# Fitting a Minibinder to an ArsR-Type Helix-Turn-Helix Protein

The site on this target, an HTH arsR-type domain-containing protein, posed a problem of mixed chemistry. Its helices presented aliphatic and aromatic side chains among charged ones, and a neighbouring loop carried a run of acidic residues. A binder had to cover the nonpolar surface without stranding charges away from water or a suitable partner.

The target sequence, possibly one domain of the protein, was: MKTNELQMKIDLSKVDLVTDCLKVLSNPDRLKILCVLVEDELNVQQIEIRTNVSQPTLSQQLTVLRKNKLVSTRREGKQIFYELRDIRVLKIMQTLYDLYCRS

The starting minibinder, 93 residues long, was: SSEARQAAIRRARKEALARTKALAAKIKAGEITIEEIEEEVVAIAELGRGKSEKLLLQIRFMLRRLGDLPPEYMERLDKLVDRLIAEFLAELQ

Modelled complex:
């Protein structure tokens, strides 16, 4: 195999996967939630405080993130803690931070 | 038992994250040398062995977000993180 393997070989299934991820990331409240979860595992109250995303929106967006497998949950007593699950999201968030938030 | 093993893994991960936050505080306070930062990154990575790539990316994100380090120090730390990630991935094969 030659240089043709080095060209971008994006099939339709890869493009759809990327587009689906970007659609989930393209909501301001979801992006804020992901940002605070980059460095920490947080319960719902801590997420609300740090993002200033209030109920019921916070619960709706956490559900979207969980169903799309970007975050995972752990129960501790009566509280549910969230953490980033998708390592690709960590890489994307770092790039976005470097491009938009460094100044 | 499986529950005990999972609890130990969770404890190690919580400790690794706690040490990452403490490292950030020392860097912000100017209380740590680049060599000490490198040693602590290695130590944290060893502690979180089963999830080292995610943890190392979280450490890199923290280092870049702080913005307190000279660019040459950031380059050294980026290379260290890249090396540790490569070593972790090689161990999985």
């Amino acid at each position: 195999m030659k240089t043709n393997e080095l060209q971008m070989k994006i099939d339709l299934s890869k493009v759809d996967l990327v587009t689906d991820c970007l659609k989930v990331l393209s909501n301001p409240d979801r992006l804020k939630i992901l940002c605070v979860l980059v460095e920490d595992e947080l319960n719902v109250q801590q997420i609300e405080i740090r993002t200033n995303v209030s109920q019921p929106t916070l619960s709706q967006q956490l559900t979207v993130l969980r169903k799309n497998k970007l975050v995972s949950t752990r129960r501790e007593g009566k509280q549910i803690f969230y953490e980033l699950r998708d390592i690709r999201v960590l890489k994307i968030m770092q790039t976005l931070y470097d491009l938009y938030c460094r100044s | 038992s499986s529950e005990a093993r999972q609890a130990a893994i969770r404890r190690a991960r919580k400790e690794a994250l706690a040490r990452t936050k403490a490292l950030a505080a020392k860097i912000k306070a100017g209380e740590i040398t680049i060599e000490e930062i490198e040693e602590e990154v290695v130590a944290i990575a060893e502690l979180g062995r089963g999830k080292s790539e995610k943890l190392l990316l979280q450490i890199r994100f923290m280092l870049r977000r702080l913005g307190d380090l000279p660019p040459e120090y950031m380059e050294r730390l980026d290379k260290l993180v890249d090396r540790l990630i490569a070593e972790f991935l090689a161990e999985l094969q």

All structures and binding effects described here were predicted by computation, not measured in a laboratory. In each trial, replacements chosen by a script were made in the template, meaning the best design up to that point.

## Trial 1: L17I

L17, in the binder's first helix, only grazed target E39. The predicted call on L17I was better binding, and the variant became the template.

I17 also just brushed target E39. Elsewhere, binder M74 gained packing against target R102, binder R10 approached the like charge of target R74, and binder K21 stopped packing against target D40. The branched side chain may have adjusted the binder's seating, since its own contacts did not explain the gain.

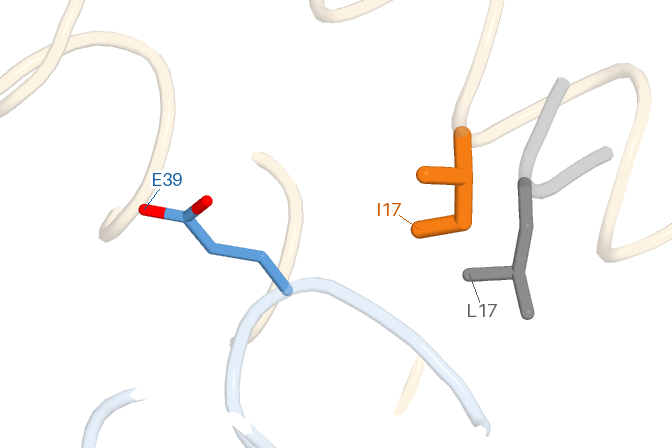
L17I beside target E39, with the old side chain in gray, the new one in orange and the target residue in blue. These views use one predicted model apiece and draw its polar contacts as dashes; the text counts only contacts that most of the models share.

## Trial 2: Q58F

Q58, in the binder's third helix, hydrogen-bonded to the backbone of target V38 and lay against target L90. For the Q58F variant, predicted binding deteriorated, and the template stood.

No reliable bound arrangement emerged. Phenylalanine cannot reproduce the amide's hydrogen bond, and its ring may have been too bulky so near the target backbone.

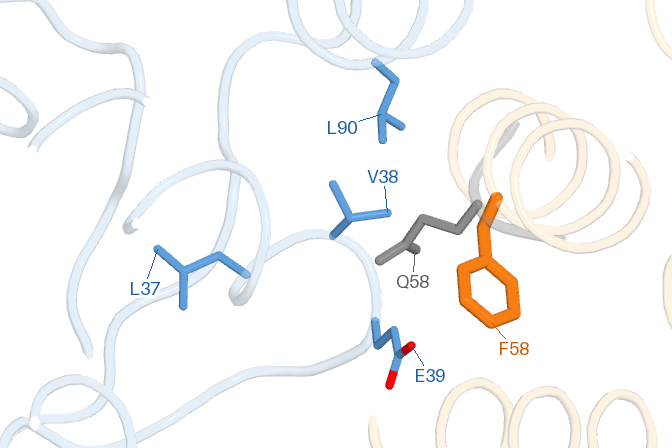
Q58F with target L37, V38, E39 and L90.

## Trial 3: D68N

D68 occupied a binder loop and had no persistent contact with the target. What D68N produced was essentially unaltered predicted binding, so aspartate stayed.

N68 found no partner either, although some contacts shifted elsewhere. The charge apparently mattered little in this template.

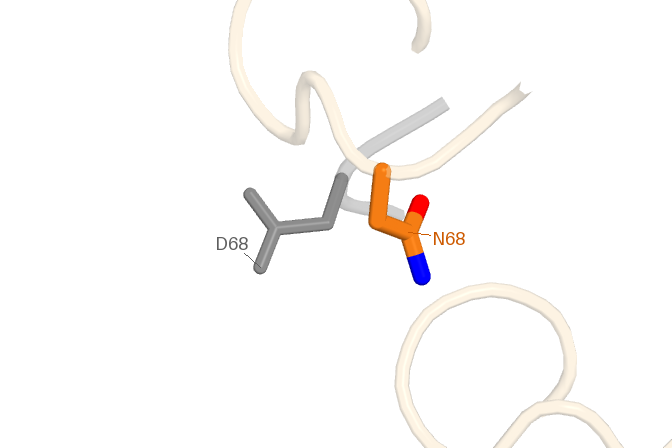
D68N, with the old binder laid onto the new pose and no target residue near enough to draw.

## Trial 4: F61Y

F61, in the binder's third helix, nestled among target V38, M93, Q94 and Y97. The computed call on F61Y was no appreciable difference, and phenylalanine was retained.

Y61 kept the contacts with target V38, M93 and Q94 but lost that with Y97. The shared aromatic ring probably did most of the work, with the hydroxyl adding no net benefit.

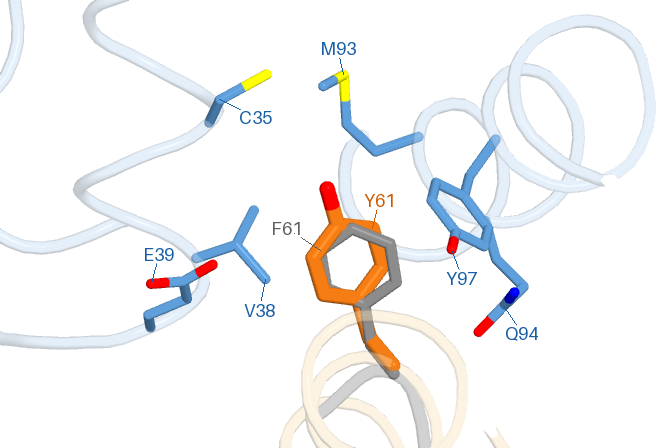
F61Y among target V38, M93, Q94 and Y97.

## Trial 5: K21R

K21, in the binder's first helix, formed a salt bridge with target D40 while lying near positively charged target R50. For the K21R variant, predicted binding persisted about unchanged, and the template was kept.

R21 paired with target E39 instead, and binder K14 gained a bridge to target E41. Arginine still lay near target R50, so the replacement seemingly exchanged acidic partners without relieving any repulsion.

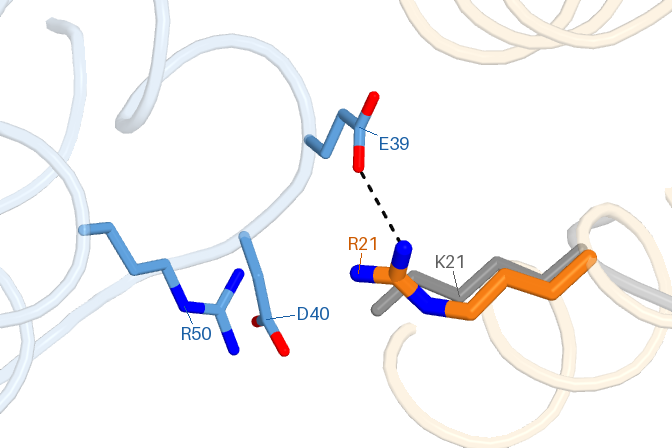
K21R near target E39, D40 and R50.

## Trial 6: R65F

R65, at the end of the binder's third helix, made a salt bridge with target E39 and rested on target Y97. What R65F produced was much the same modelled binding, and it was not adopted.

F65 preserved the packing but gave up the salt bridge. Contact between the aromatic rings may have compensated, or the bridge may have been worth little.

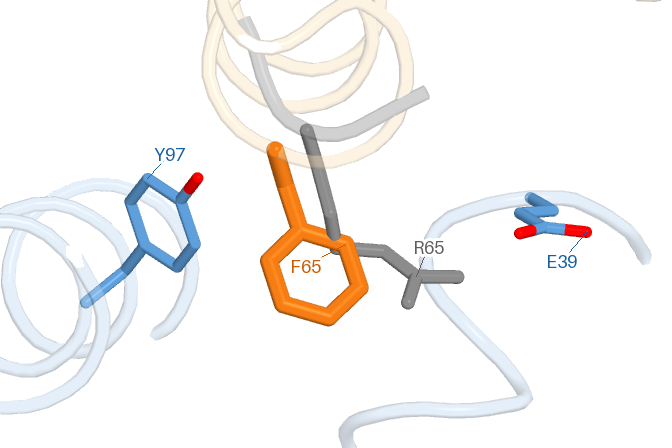
R65F with target E39 and Y97.

## Trial 7: K54Y+L57F

Both replacements fell in the binder's third helix. K54 formed a salt bridge with target E83 and met target L84 through packing and a hydrogen bond to its backbone; L57 lay against target I87, L90 and K91. The predicted call on K54Y+L57F was worse binding, and neither was kept.

Y54 retained the hydrogen bond and spread across target residues 84 to 87 and L90, but lost the salt bridge. F57 traded target I87 for Q94, while binder Q58 left target L90. Broader packing apparently failed to repay the lost charge pair or possible crowding, though neither replacement could be blamed alone.

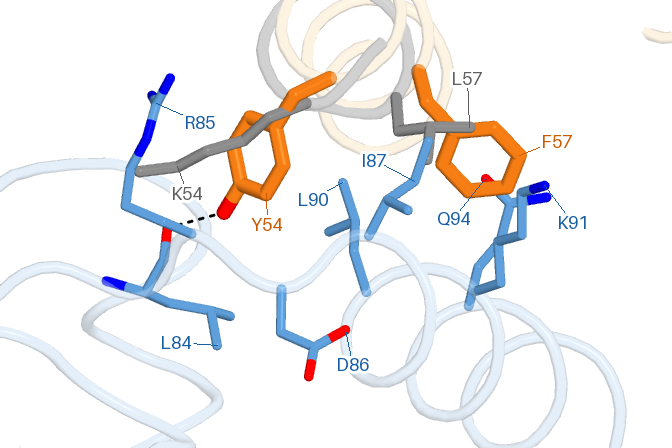
K54Y+L57F with target L84, R85, D86, I87, L90, K91 and Q94.

## Trial 8: K54Q+F61M

This pair altered binder K54, the partner of target E83 and L84, and binder F61, seated among target V38, M93, Q94 and Y97. For the K54Q+F61M variant, computed binding deteriorated, leaving the template in place.

The binder could not be positioned with confidence. Glutamine lacks lysine's charge and methionine lacks a flat ring, so either loss, or both, could have been responsible.

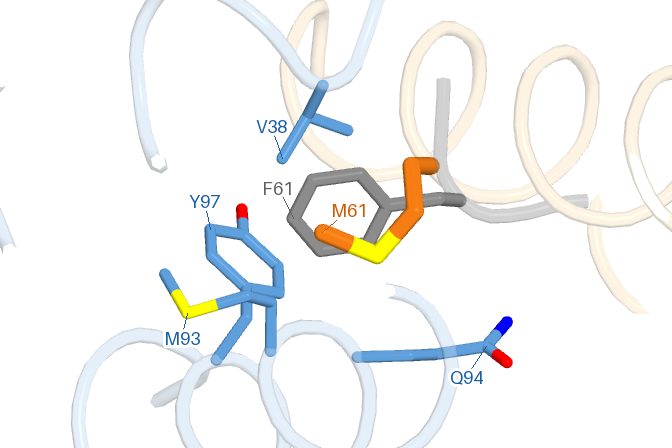
F61M among target V38, M93, Q94 and Y97.

## Trial 9: F61I

Here binder F61 alone was replaced, removing the ring that touched target V38, M93, Q94 and Y97. What F61I produced was weaker predicted binding, and it was discarded.

The modelled complex was too uncertain to assign contacts. Since tyrosine had been tolerated, hydrophobicity alone seemed insufficient: short, branched isoleucine probably lacked the reach and shape of a ring.

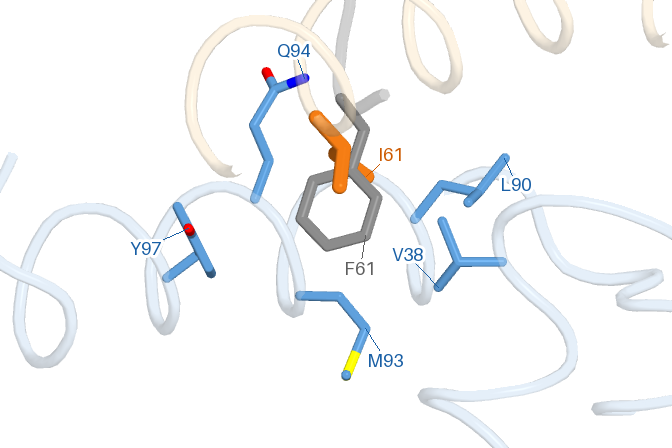
F61I with target V38, L90, M93, Q94 and Y97.

## Trial 10: K54E

K54E reversed the charge of the binder lysine that engaged target E83 and the backbone of target L84. The predicted call was worse binding, so lysine remained.

No dependable pose was found. Glutamate would be expected to repel target E83 and could not donate the hydrogen bond. The result agreed with the paired trials that had also removed this positive charge.

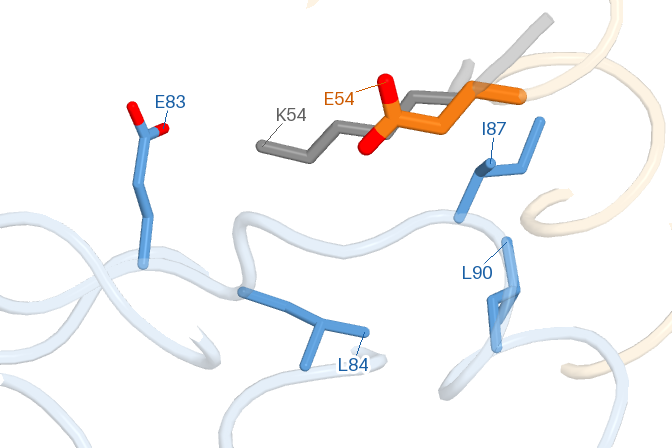
K54E near target E83, L84, I87 and L90.

## Trial 11: L66V+M74Q

Binder L66, in a loop, leaned on target E39, and binder M74, in the fourth helix, lay against target R102. For the L66V+M74Q variant, modelled binding stayed about level, and the template was unchanged.

V66 made no lasting contact, and Q74 only skimmed target R102. Both contacts faded without evident cost, suggesting that this nonpolar packing against charged side chains contributed little.

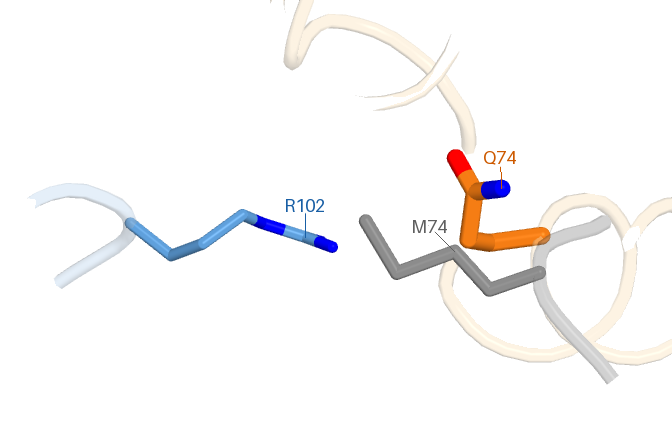
M74Q beside target R102.

## Trial 12: E53W+R65A

In the binder's third helix, E53 touched target I87 and formed a salt bridge with target K91, while R65 engaged target E39 and Y97. What E53W+R65A produced was far weaker predicted binding, and the pair was rejected.

No trustworthy placement resulted. Tryptophan may have crowded one end of the helix while alanine removed packing at the other, and neither could form a salt bridge. Their separate shares remained unknown.

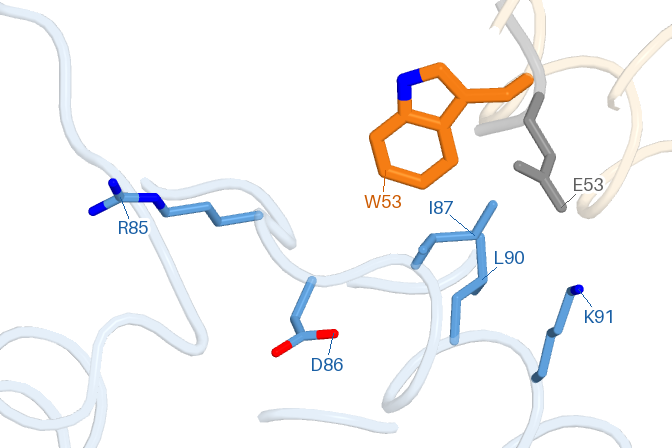
E53W with target R85, D86, I87, L90 and K91.

## Trial 13: F61N

F61N put a small amide in place of the binder ring lying among target V38, M93, Q94 and Y97. The computed call was far worse binding, and phenylalanine stayed.

The bound geometry was unresolved. Asparagine probably left this largely nonpolar patch unfilled while being costly to remove from water. Of the replacements tried here, only aromatic tyrosine had matched phenylalanine.

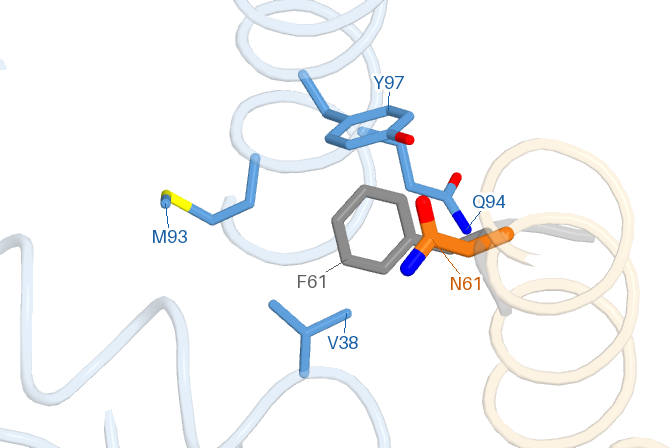
F61N among target V38, M93, Q94 and Y97.

## Trial 14: R65K+A86E

Binder R65 paired with target E39 and rested on target Y97, whereas A86, in the binder's fourth helix, had no stable target contact. For the R65K+A86E variant, predicted binding improved, and both replacements entered the template.

K65 kept arginine's salt bridge and packing, and E86 acquired no partner on the target. Lysine may have fitted more comfortably, or glutamate may have helped the binder's helix or charge balance. The contacts did not settle which mattered.

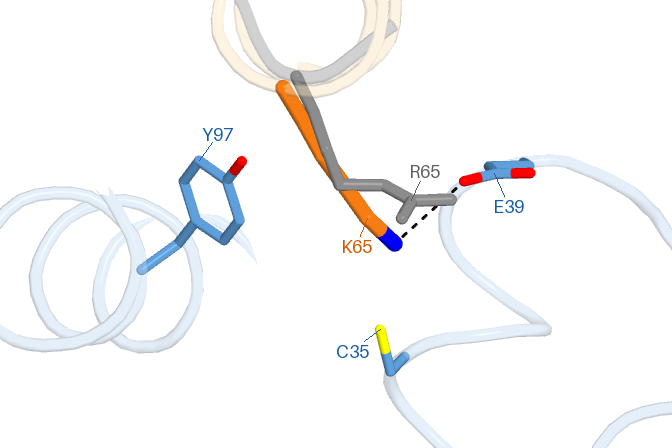
R65K with target C35, E39 and Y97.

## Trial 15: D68N

In the new template, binder loop residue D68 lightly touched target R102. What D68N produced here was weaker computed binding, so aspartate was kept.

N68 had no steady contact, binder M74 lost its packing against target R102, and a backbone hydrogen bond appeared between binder L57 and target Q94. A weak attraction to target R102 may have been forfeited. The same replacement had been neutral in trial 3, illustrating how an effect can depend on the surrounding sequence.

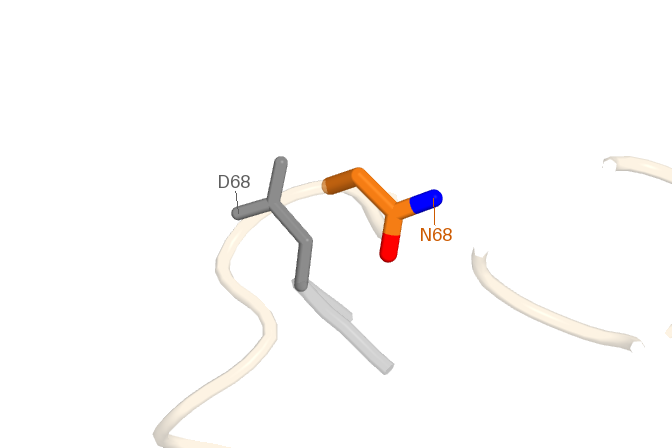
D68N, with the old binder superimposed on the new pose and no target residue close enough to show.

## Trial 16: R10Y

R10, in the binder's first helix, lay against target R74 despite their shared positive charge. The predicted call on R10Y was worse binding, and arginine remained.

Y10 packed against and hydrogen-bonded to target E41 and R74. Among other shifts, however, binder F61 lost contact with target M93, and binder M74 with target R102. The local chemistry looked more favorable, and the contacts offered no clear explanation for the decline.

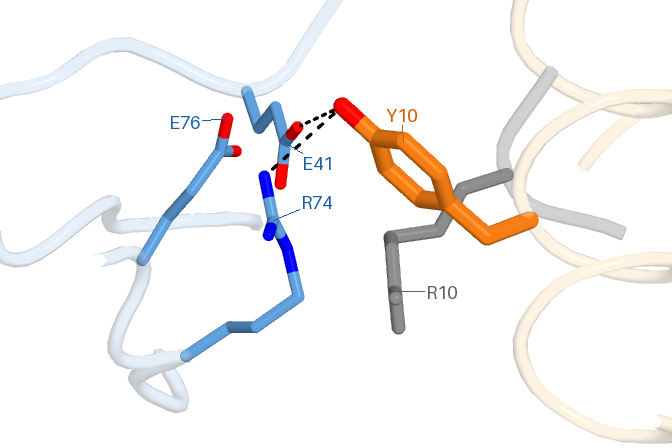
R10Y near target E41, R74 and E76.

## Trial 17: K65Y

Binder K65 bridged to target E39 and lay along target Y97. For the K65Y variant, binding was predicted to deteriorate, and the template stood.

Y65 still touched target Y97, but the salt bridge vanished and binder F61 lost its own contact with that residue. Because phenylalanine had earlier matched arginine at position 65, charge alone was an unlikely explanation. Lysine may have had a particular advantage, or the new ring may have disturbed its neighbour's packing.

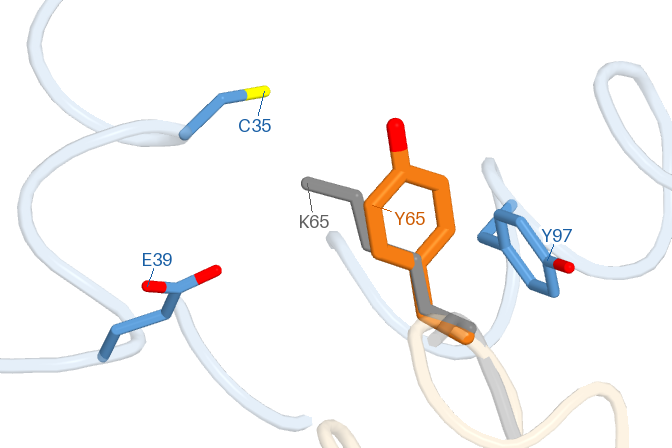
K65Y with target C35, E39 and Y97.

## Trial 18: I34E

I34, in the binder's second helix, made no sustained contact with the target. What I34E produced was tighter predicted binding, and it was carried into the template.

E34 likewise stayed out of the interface. Binder R13, however, gained salt bridges to target D40 and E41, while binder F61 and M74 lost their packing against target M93 and R102, respectively. The benefit was presumably indirect, perhaps through better alignment of the first helix with the target's acidic loop.

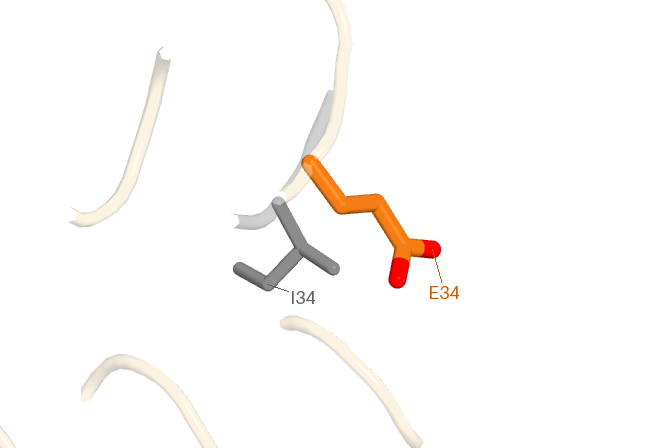
I34E, with the old binder overlaid on the new pose and no target residue within drawing distance.

## Trial 19: E53A

E53A trimmed the binder glutamate that touched target I87 and paired with target K91. The computed call was no real difference, so glutamate was retained.

A53 scarcely reached target I87, and binder R13 gained a salt bridge to target E83. The original bridge thus seemed dispensable or compensated. In hindsight, the large loss in trial 12 more likely involved tryptophan's bulk, alanine at position 65, or both, although the template had since changed.

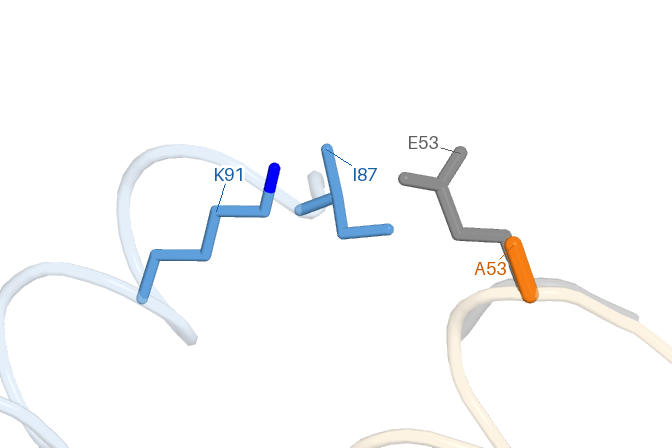
E53A beside target I87 and K91.

## The resulting design

The best design combined L17I+I34E+R65K+A86E and was predicted to bind far better than the starting minibinder.

Its sequence was: SSEARQAAIRRARKEAIARTKALAAKIKAGEITEEEIEEEVVAIAELGRGKSEKLLLQIRFMLRKLGDLPPEYMERLDKLVDRLIEEFLAELQ

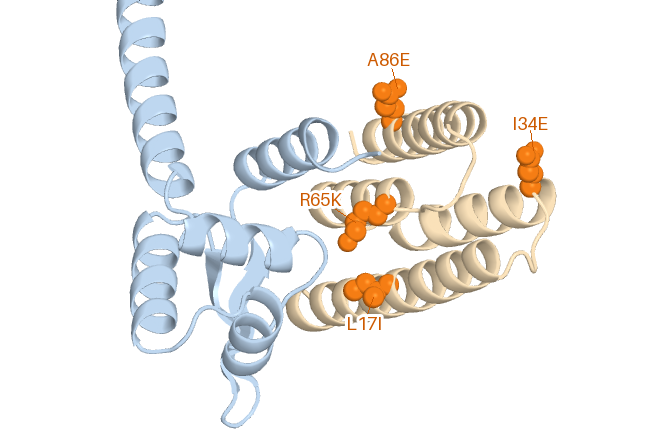
The whole final complex, with the target in pale blue, the binder in pale orange and side chains that differ from the start as orange spheres.

## What this target wanted from a binder

The predictions favored an interface carried by the binder's third helix. Position 61 needed an aromatic ring against target V38, Q94 and Y97. Position 54 did best with lysine, which reached target E83 and the L84 backbone, and position 58 with glutamine, which bonded to the target's V38 backbone. Binder L57 covered target L90 and K91, though it was never varied alone. At position 65, the favored design had lysine spanning target E39 and Y97.

Around this core, binder R13 met the acidic loop, while binder R64 and D78 paired with target D98 and R102, respectively; none was tested directly. Binder positions 21, 53, 66 and 74 tolerated some change.

The predictions disfavored a nonaromatic residue at binder position 61, an acid at 54, a bulky ring at 58, and tyrosine in place of R10 or K65. They favored preserving the central ring and its polar neighbours while making conservative changes at the rim and placing glutamate at certain positions outside the interface.